Redesigning an antibody against a YHS domain protein

The surface our antibody covers is a patchwork of loops and short helices, with hydrophobic side chains lying among glutamates and lysines. It belongs to a YHS domain-containing protein from Planctomycetia, and the binder is an Fv, made of a VH and a VL chain.

Here is the target: MLLLTATITGCGETDQTTTAPSVTAPVEATPMSFANSECPIMGGEPTEELTAEYDGKTIGFCCEGCPEKWAALSDEEKAEKFEEVKE

Here is the starting design: VH: EVQLVESGGGLVQPGGSLKLSCAASGFLIRNVRIHWVRQASGKGLEWVGRIRYKRRNYATAYAASMRGRLTISRDDSKNTAFLQMNSLKSDDTAMYYCVIERRGFNEQWGQGTLVTVSS VL: DIVMTQSPLSLSVTPGEPASISCRSSQSVLDFAIINFLEWYLQKPGQSPQPLIYLADFRHSGVPDRFSGSGSGTDFTLKIIRVEAEDAGTYYCMQTVKGPYTFGQGTRLEIK

Here is the predicted structure of the unmutated complex.
Amino acid sequence: MLLLTATITGCGETDQTTTAPSVTAPVEATPMSFANSECPIMGGEPTEELTAEYDGKTIGFCCEGCPEKWAALSDEEKAEKFEEVKE
Amino acid sequence: EVQLVESGGGLVQPGGSLKLSCAASGFLIRNVRIHWVRQASGKGLEWVGRIRYKRRNYATAYAASMRGRLTISRDDSKNTAFLQMNSLKSDDTAMYYCVIERRGFNEQWGQGTLVTVSS
Amino acid sequence: DIVMTQSPLSLSVTPGEPASISCRSSQSVLDFAIINFLEWYLQKPGQSPQPLIYLADFRHSGVPDRFSGSGSGTDFTLKIIRVEAEDAGTYYCMQTVKGPYTFGQGTRLEIK
């Protein structure tokens, strides 16, 4: 199915390990946990800025046009798309 | 800086093989799909195939004309994707691009690597 | 495979004037009756393609608003209200509704 996709440019954050005790990195916000690994519309990487609630879960989208298309799907269509991208 | 760099192109005889690389820097590829697209000189674009990420068992798909001769793979620890091409024909001569999804709905295309198949 | 047919294959436009490029697919690119999996790309000379439009009528970030996409099902149009010199290059439509993904043959836009 999909797709050429877009991503958010990463900023200079670094990973922390249990062996890297003291760091001066900015306080990192808790990452949004999405129920889906891919945007259900375009297949791109979900972003925290574009979300919807579905069946008590948070769905992330990759693009500004994607939440609109998702909202227009029927409940059965949403279920079909979600099964394709769920974690 | 975010970059995507293809390499491994060159001149090869018909029936030969090449392995192309697509190295990403400035972002991680481990959770995104990776596509290959080619363009013969003076011609249009042709989708070659794609590989999914580990959670999707690295599932691949290929254009029908390429099935059986190409293998797309990836090494997420090296942030690199590969295109293995075998049984090359003169009509495989093209610029080969890798295309990787970046955060923020921003497609990343490399500058391409040229493959020339000539006797 | 879904065949994508563009017209015209070439056009030459005076700066400041409009341009219009048509793309027709051999099969519908609609999914769920509402989602047109149709994208537009611009390839400037010597460069890799760059995305312009997705889902038939949404502009990618950073794309000037003089570019617009329209259409549904099998017939699509890319319009440029006032062409600028930087718009020169080859425009491609692409469907992603069904594998293998396929491009139109391209439309070369030249600036007079």

Numbering runs sequentially along each chain, without an antibody numbering scheme. Binder residues carry a VH or VL label, and unlabelled residues are the target's. All structures and binding effects here are computed, and none is measured.

At the start, VH faces the loop from Ser37 to Glu45 and reaches the cysteines Cys62 and Cys63. VL covers Ile41 and Met42 in that same loop, along with the helices carrying Lys69 and Lys81. Each round edits the best design so far and is judged against it.

We begin with VH F105L and VL T96I, which together are likely a wash. VH Phe105, in CDR-H3, rests against Met42, Cys62 and Cys63. Leucine keeps Met42 and Cys63, while VL Ile96 in CDR-L3 only grazes Met42, and the pose shifts. A smaller hydrophobic residue seems tolerable here, but we keep neither edit.

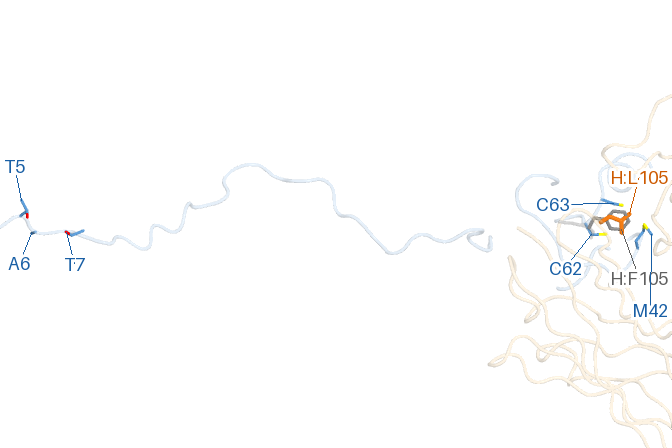
VH F105L near Met42, Cys62 and Cys63, with the old side chain gray, the new one orange and target residues blue. Here and below, any dashes link polar atoms that lie close in one sampled model; the text counts only contacts that most of the models share.

Next comes VL D31E, and the prediction is favorable. This CDR-L1 position forms a salt bridge with Lys81 both before and after. Glutamate reaches one carbon further, which may let the pair meet more comfortably as the pose shifts. We carry it forward.

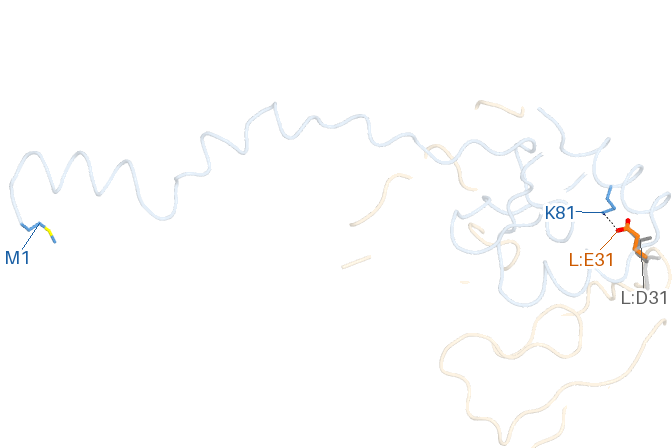
VL D31E beside the target's Lys81.

VH F105K is predicted to underperform the best design so far by a wide margin. The phenylalanine lies against Met42 and Cys63, and with lysine the model cannot place the antibody reliably. Since leucine is tolerated, the likely trouble is putting a charge on this greasy, sulfur-rich patch.

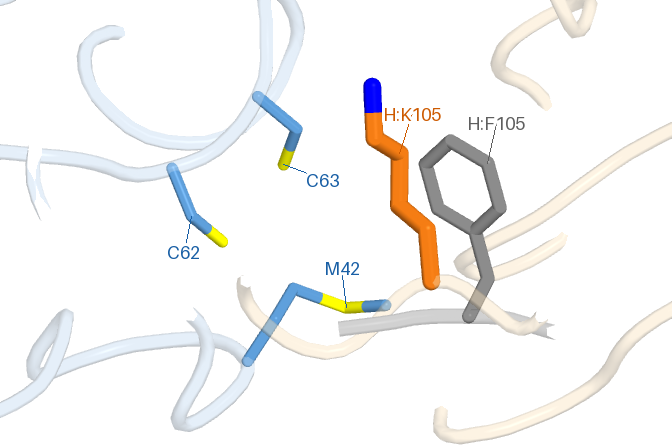
VH F105K laid onto the earlier pose, with Met42, Cys62 and Cys63.

The computed outcome of VL E39S is no real change in binding. The CDR-L1 glutamate just brushes Met42, and serine makes no lasting contact. The position appears to contribute little, and the glutamate stays.

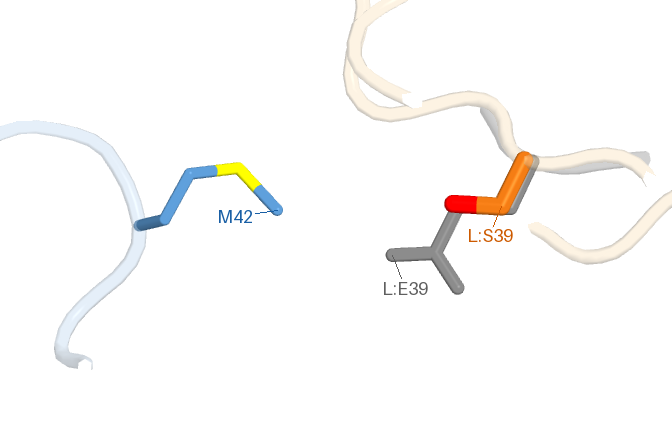
VL E39S near Met42.

Per the model, VL Y54W probably impairs recognition severely. VL Tyr54 is a framework residue, yet it presses against Met42 and Cys63 and hydrogen bonds to the backbone of Glu64 and Gly65. Tryptophan is bulkier and lacks the hydroxyl, which may be why no convincing complex emerges.

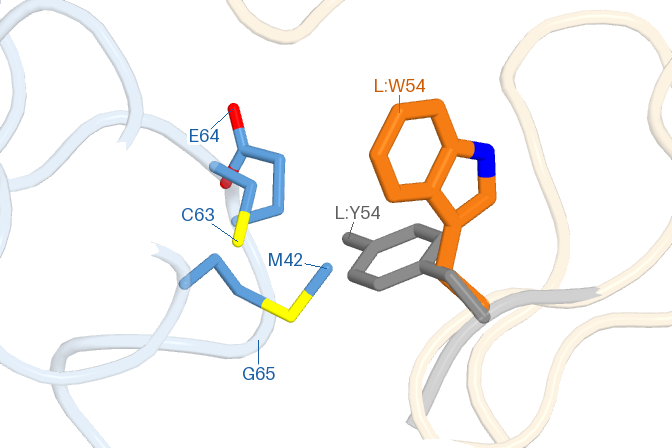
VL Y54W laid onto the earlier pose, with Met42, Cys63, Glu64 and Gly65.

For VH R33H with VL I34L, the expected effect on binding is unfavorable. In CDR-H1, histidine loses the arginine's contact with Gly43. In CDR-L1, leucine keeps a backbone hydrogen bond to Lys69 but gives up isoleucine's contacts with Ala72 and Leu73. Salt bridges rearrange too, with VH Arg55 trading Glu87 for Glu45. Either edit could be responsible, and both are dropped.

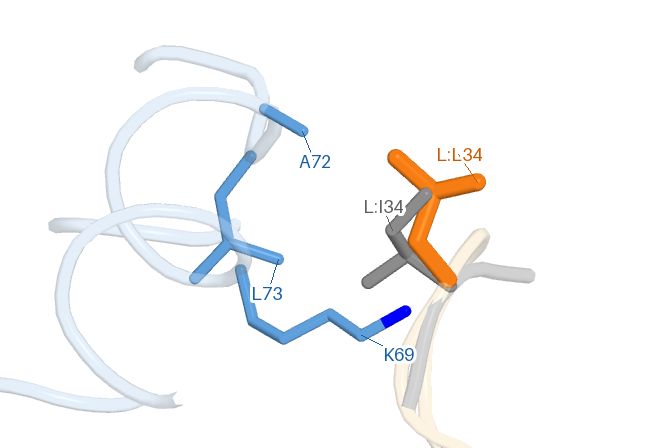
VL I34L with Lys69, Ala72 and Leu73.

VL F37V is likely a setback. This CDR-L1 phenylalanine lies against Ile41 and Met42, and valine holds on to neither. It is presumably too short to reach that hydrophobic pair.

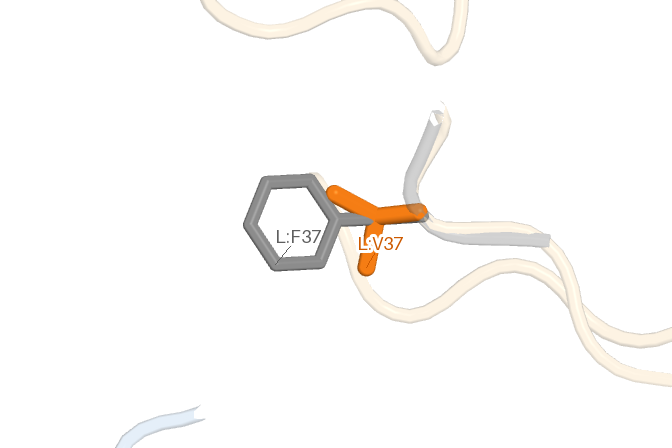
VL F37V with the old binder laid onto the new pose and no target residue close enough to draw.

For VL I35M, the prediction is strongly unfavorable. The CDR-L1 isoleucine sits against Ile41, and methionine leaves the model without a dependable pose. Both are hydrophobic, so the compact, branched shape may be what matters, although that contact hardly explains so large an effect.

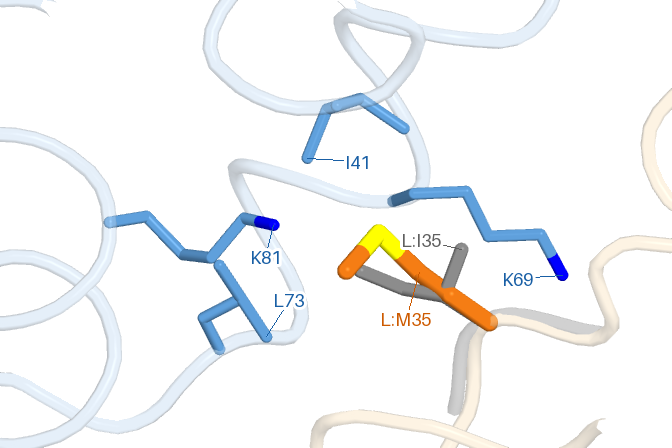
VL I35M laid onto the earlier pose, with Ile41, Lys69, Leu73 and Lys81.

VL I34V is predicted to outperform the best design so far. Valine keeps the contacts with Ala72 and Leu73, and rests against Lys69 where isoleucine made a backbone hydrogen bond. The pose shifts, and VL Tyr54 loses touch with Met42. Perhaps the smaller branched residue seats better against this helix, though the contacts alone don't show why. We keep it.

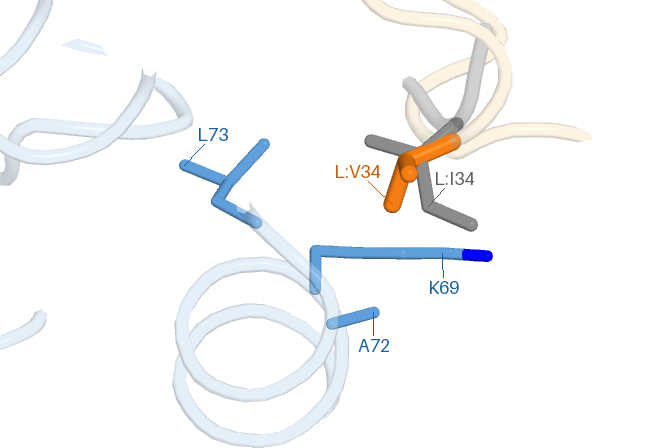
VL I34V with Lys69, Ala72 and Leu73.

The computed outcome of VH R33Y with VH R55E is a large loss of binding. VH Arg33 has been hydrogen bonding to the backbone of Met42 and touching Gly43, while VH Arg55, in CDR-H2, meets Ser37 and pairs with Glu87. The variant finds no reliable pose. Removing positive charges and adding a negative one plausibly suits this acidic region poorly, but we cannot separate the edits.

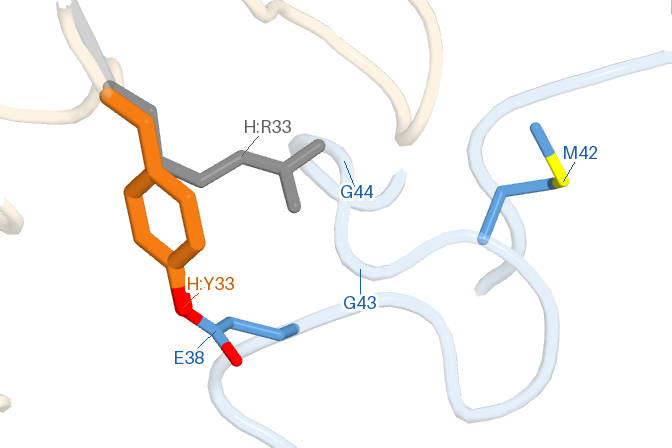
VH R33Y laid onto the earlier pose, with Glu38, Met42, Gly43 and Gly44.

Per the model, VL Y54P probably does serious harm to recognition, and again no trustworthy complex forms. Proline offers neither the ring that meets Cys63 nor the hydroxyl that can bond to the backbone of Glu64 and Gly65, and it may distort the framework. Taken with the tryptophan result, this suggests a site closely fitted to tyrosine.

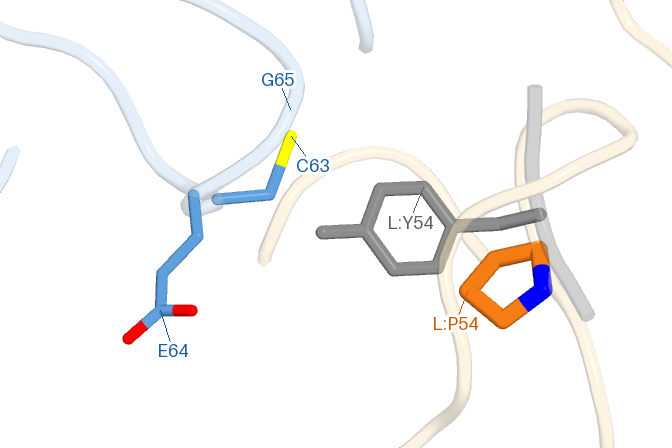
VL Y54P laid onto the earlier pose, with Cys63, Glu64 and Gly65.

For VH R102K with VL F37Y, the expected effect on binding is favorable. In CDR-H3, the arginine has no lasting contact, and lysine only skims Glu45. VL Phe37 by now touches just Met42, whereas tyrosine covers Ile41 as well and hydrogen bonds to the Ile41 backbone and to Lys81. As the pose shifts, VH Arg33 gains a salt bridge with Glu38. The added hydroxyl is a tempting explanation, but it is never tested alone. Both edits go forward.

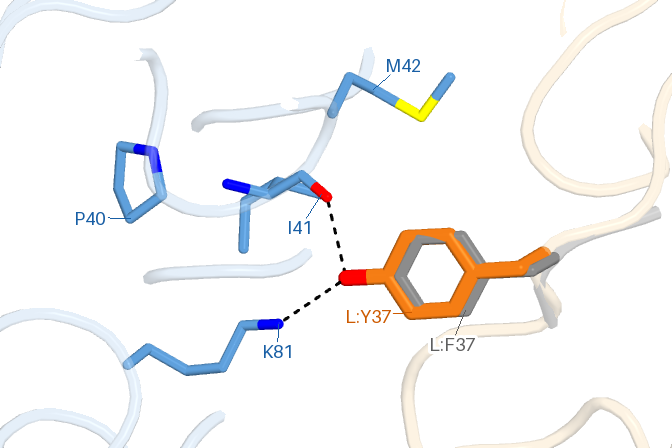
VL F37Y with Pro40, Ile41, Met42 and Lys81.

VL N36D is likely a wash. Neither side chain engages the target from this CDR-L1 position. Elsewhere, VH Arg56 loses its bond to the Glu84 backbone and VL Phe58 leaves Lys69, at no apparent cost. The asparagine stays.

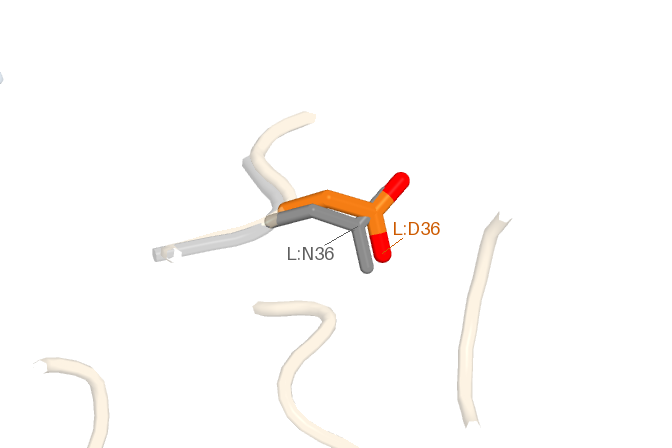
VL N36D, with no target residue close enough to draw.

For VH L28S with VL F58Y, the prediction is essentially no effect. VH position 28, in CDR-H1, stays clear of the target. In CDR-L2, VL Phe58 lies against Gly65, Glu68 and Lys69, while tyrosine keeps Gly65 and hydrogen bonds to Glu68. This looks like an even trade, and neither edit is kept.

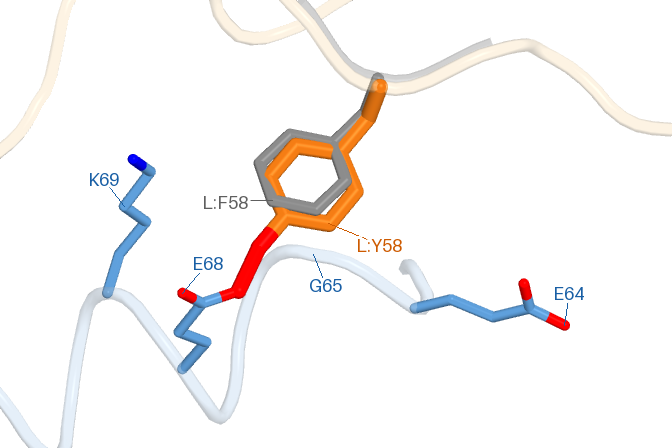
VL F58Y with Glu64, Gly65, Glu68 and Lys69.

VH Y53H is predicted to outperform the best design so far. In CDR-H2, the tyrosine bonds to the Ser37 backbone and leans on Glu38. Histidine nestles against both and hydrogen bonds to Glu38. VH Asn31 also picks up Glu45, though VL Tyr54 loses its bond to Glu64. The smaller polar ring may fit this acidic loop more closely, and we carry it forward.

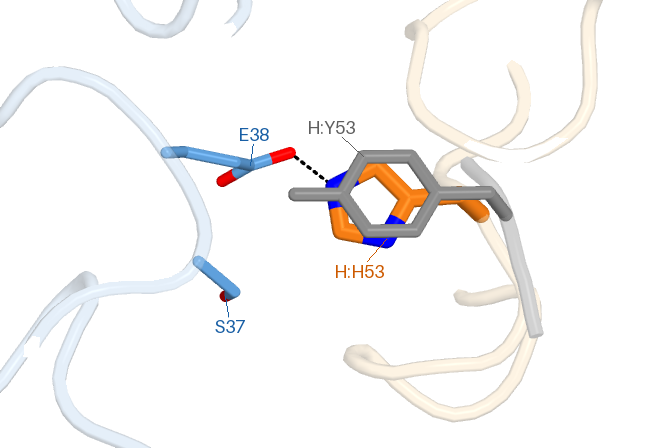
VH Y53H with Ser37 and Glu38.

The computed outcome of VH R103S is no real change in binding. Arginine and serine both touch Glu45 from CDR-H3, and in the shifted pose VH Val32 joins them. Positive charge seems dispensable at this spot, but with nothing gained, the arginine stays.

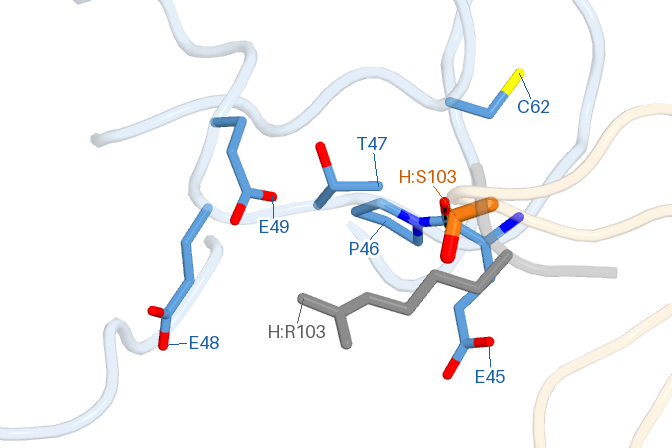
VH R103S with Glu45, Pro46, Thr47 and Glu48.

Now we take VL F58Y alone, and per the model it probably leaves recognition intact. Tyrosine again keeps Gly65 and swaps the Lys69 contact for a hydrogen bond to Glu68, while the pose shifts and VH Phe105 slips off Met42. An extra hydrogen bond need not be a net gain, so we keep phenylalanine.

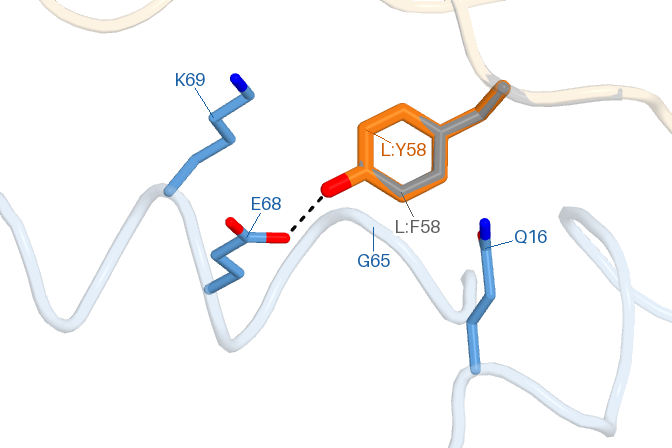
VL F58Y with the old binder laid onto the new pose, showing Gly65, Glu68 and Lys69.

For VH E101D, the expected effect on binding is null. The CDR-H3 glutamate is only lightly in touch with Met42 and Gly44, and aspartate with Gly44 alone. Nearby changes may cancel, as VH Arg103 gains a salt bridge with Glu45 and VH Phe105 loses Met42. The edit is not kept.

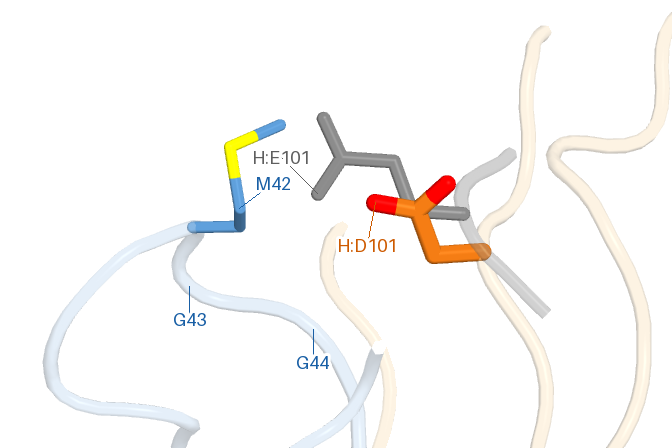
VH E101D with Met42, Gly43 and Gly44.

The best design overall therefore combines VH Y53H and R102K with VL D31E, I34V and F37Y. It is predicted to bind far better than the start, and its interface is modelled with confidence.

Here is its sequence: VH: EVQLVESGGGLVQPGGSLKLSCAASGFLIRNVRIHWVRQASGKGLEWVGRIRHKRRNYATAYAASMRGRLTISRDDSKNTAFLQMNSLKSDDTAMYYCVIEKRGFNEQWGQGTLVTVSS VL: DIVMTQSPLSLSVTPGEPASISCRSSQSVLEFAVINYLEWYLQKPGQSPQPLIYLADFRHSGVPDRFSGSGSGTDFTLKIIRVEAEDAGTYYCMQTVKGPYTFGQGTRLEIK

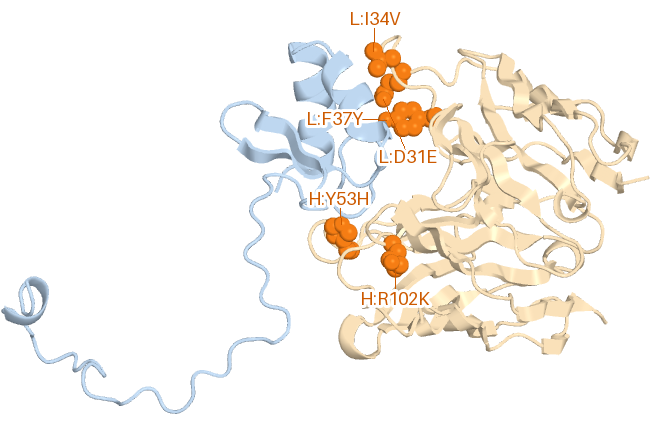
The final complex, with the target pale blue, the binder pale orange and the side chains that differ from the start as orange spheres.

So what does this target want? The predictions favor hydrophobic cover over Ile41, Met42 and the cysteines: phenylalanine or perhaps leucine at VH 105, isoleucine at VL 35, and tyrosine at VL 54. VL 37 does best with an aromatic ring, and the leading design has tyrosine there, reaching the Ile41 backbone and Lys81. Along the helices, they favor a small branched valine at VL 34 and a glutamate at VL 31 to pair with Lys81, while either phenylalanine or tyrosine serves at VL 58.

Facing Glu38 and Glu87, they favor histidine at VH 53 and keeping the arginines at VH 33 and 55, though those arginines are only ever changed alongside another edit. They argue against a lysine on the cysteine patch, tryptophan or proline at VL 54, methionine at VL 35 and a short side chain at VL 37. All the computed gains come from conservative edits that refine contacts already in place.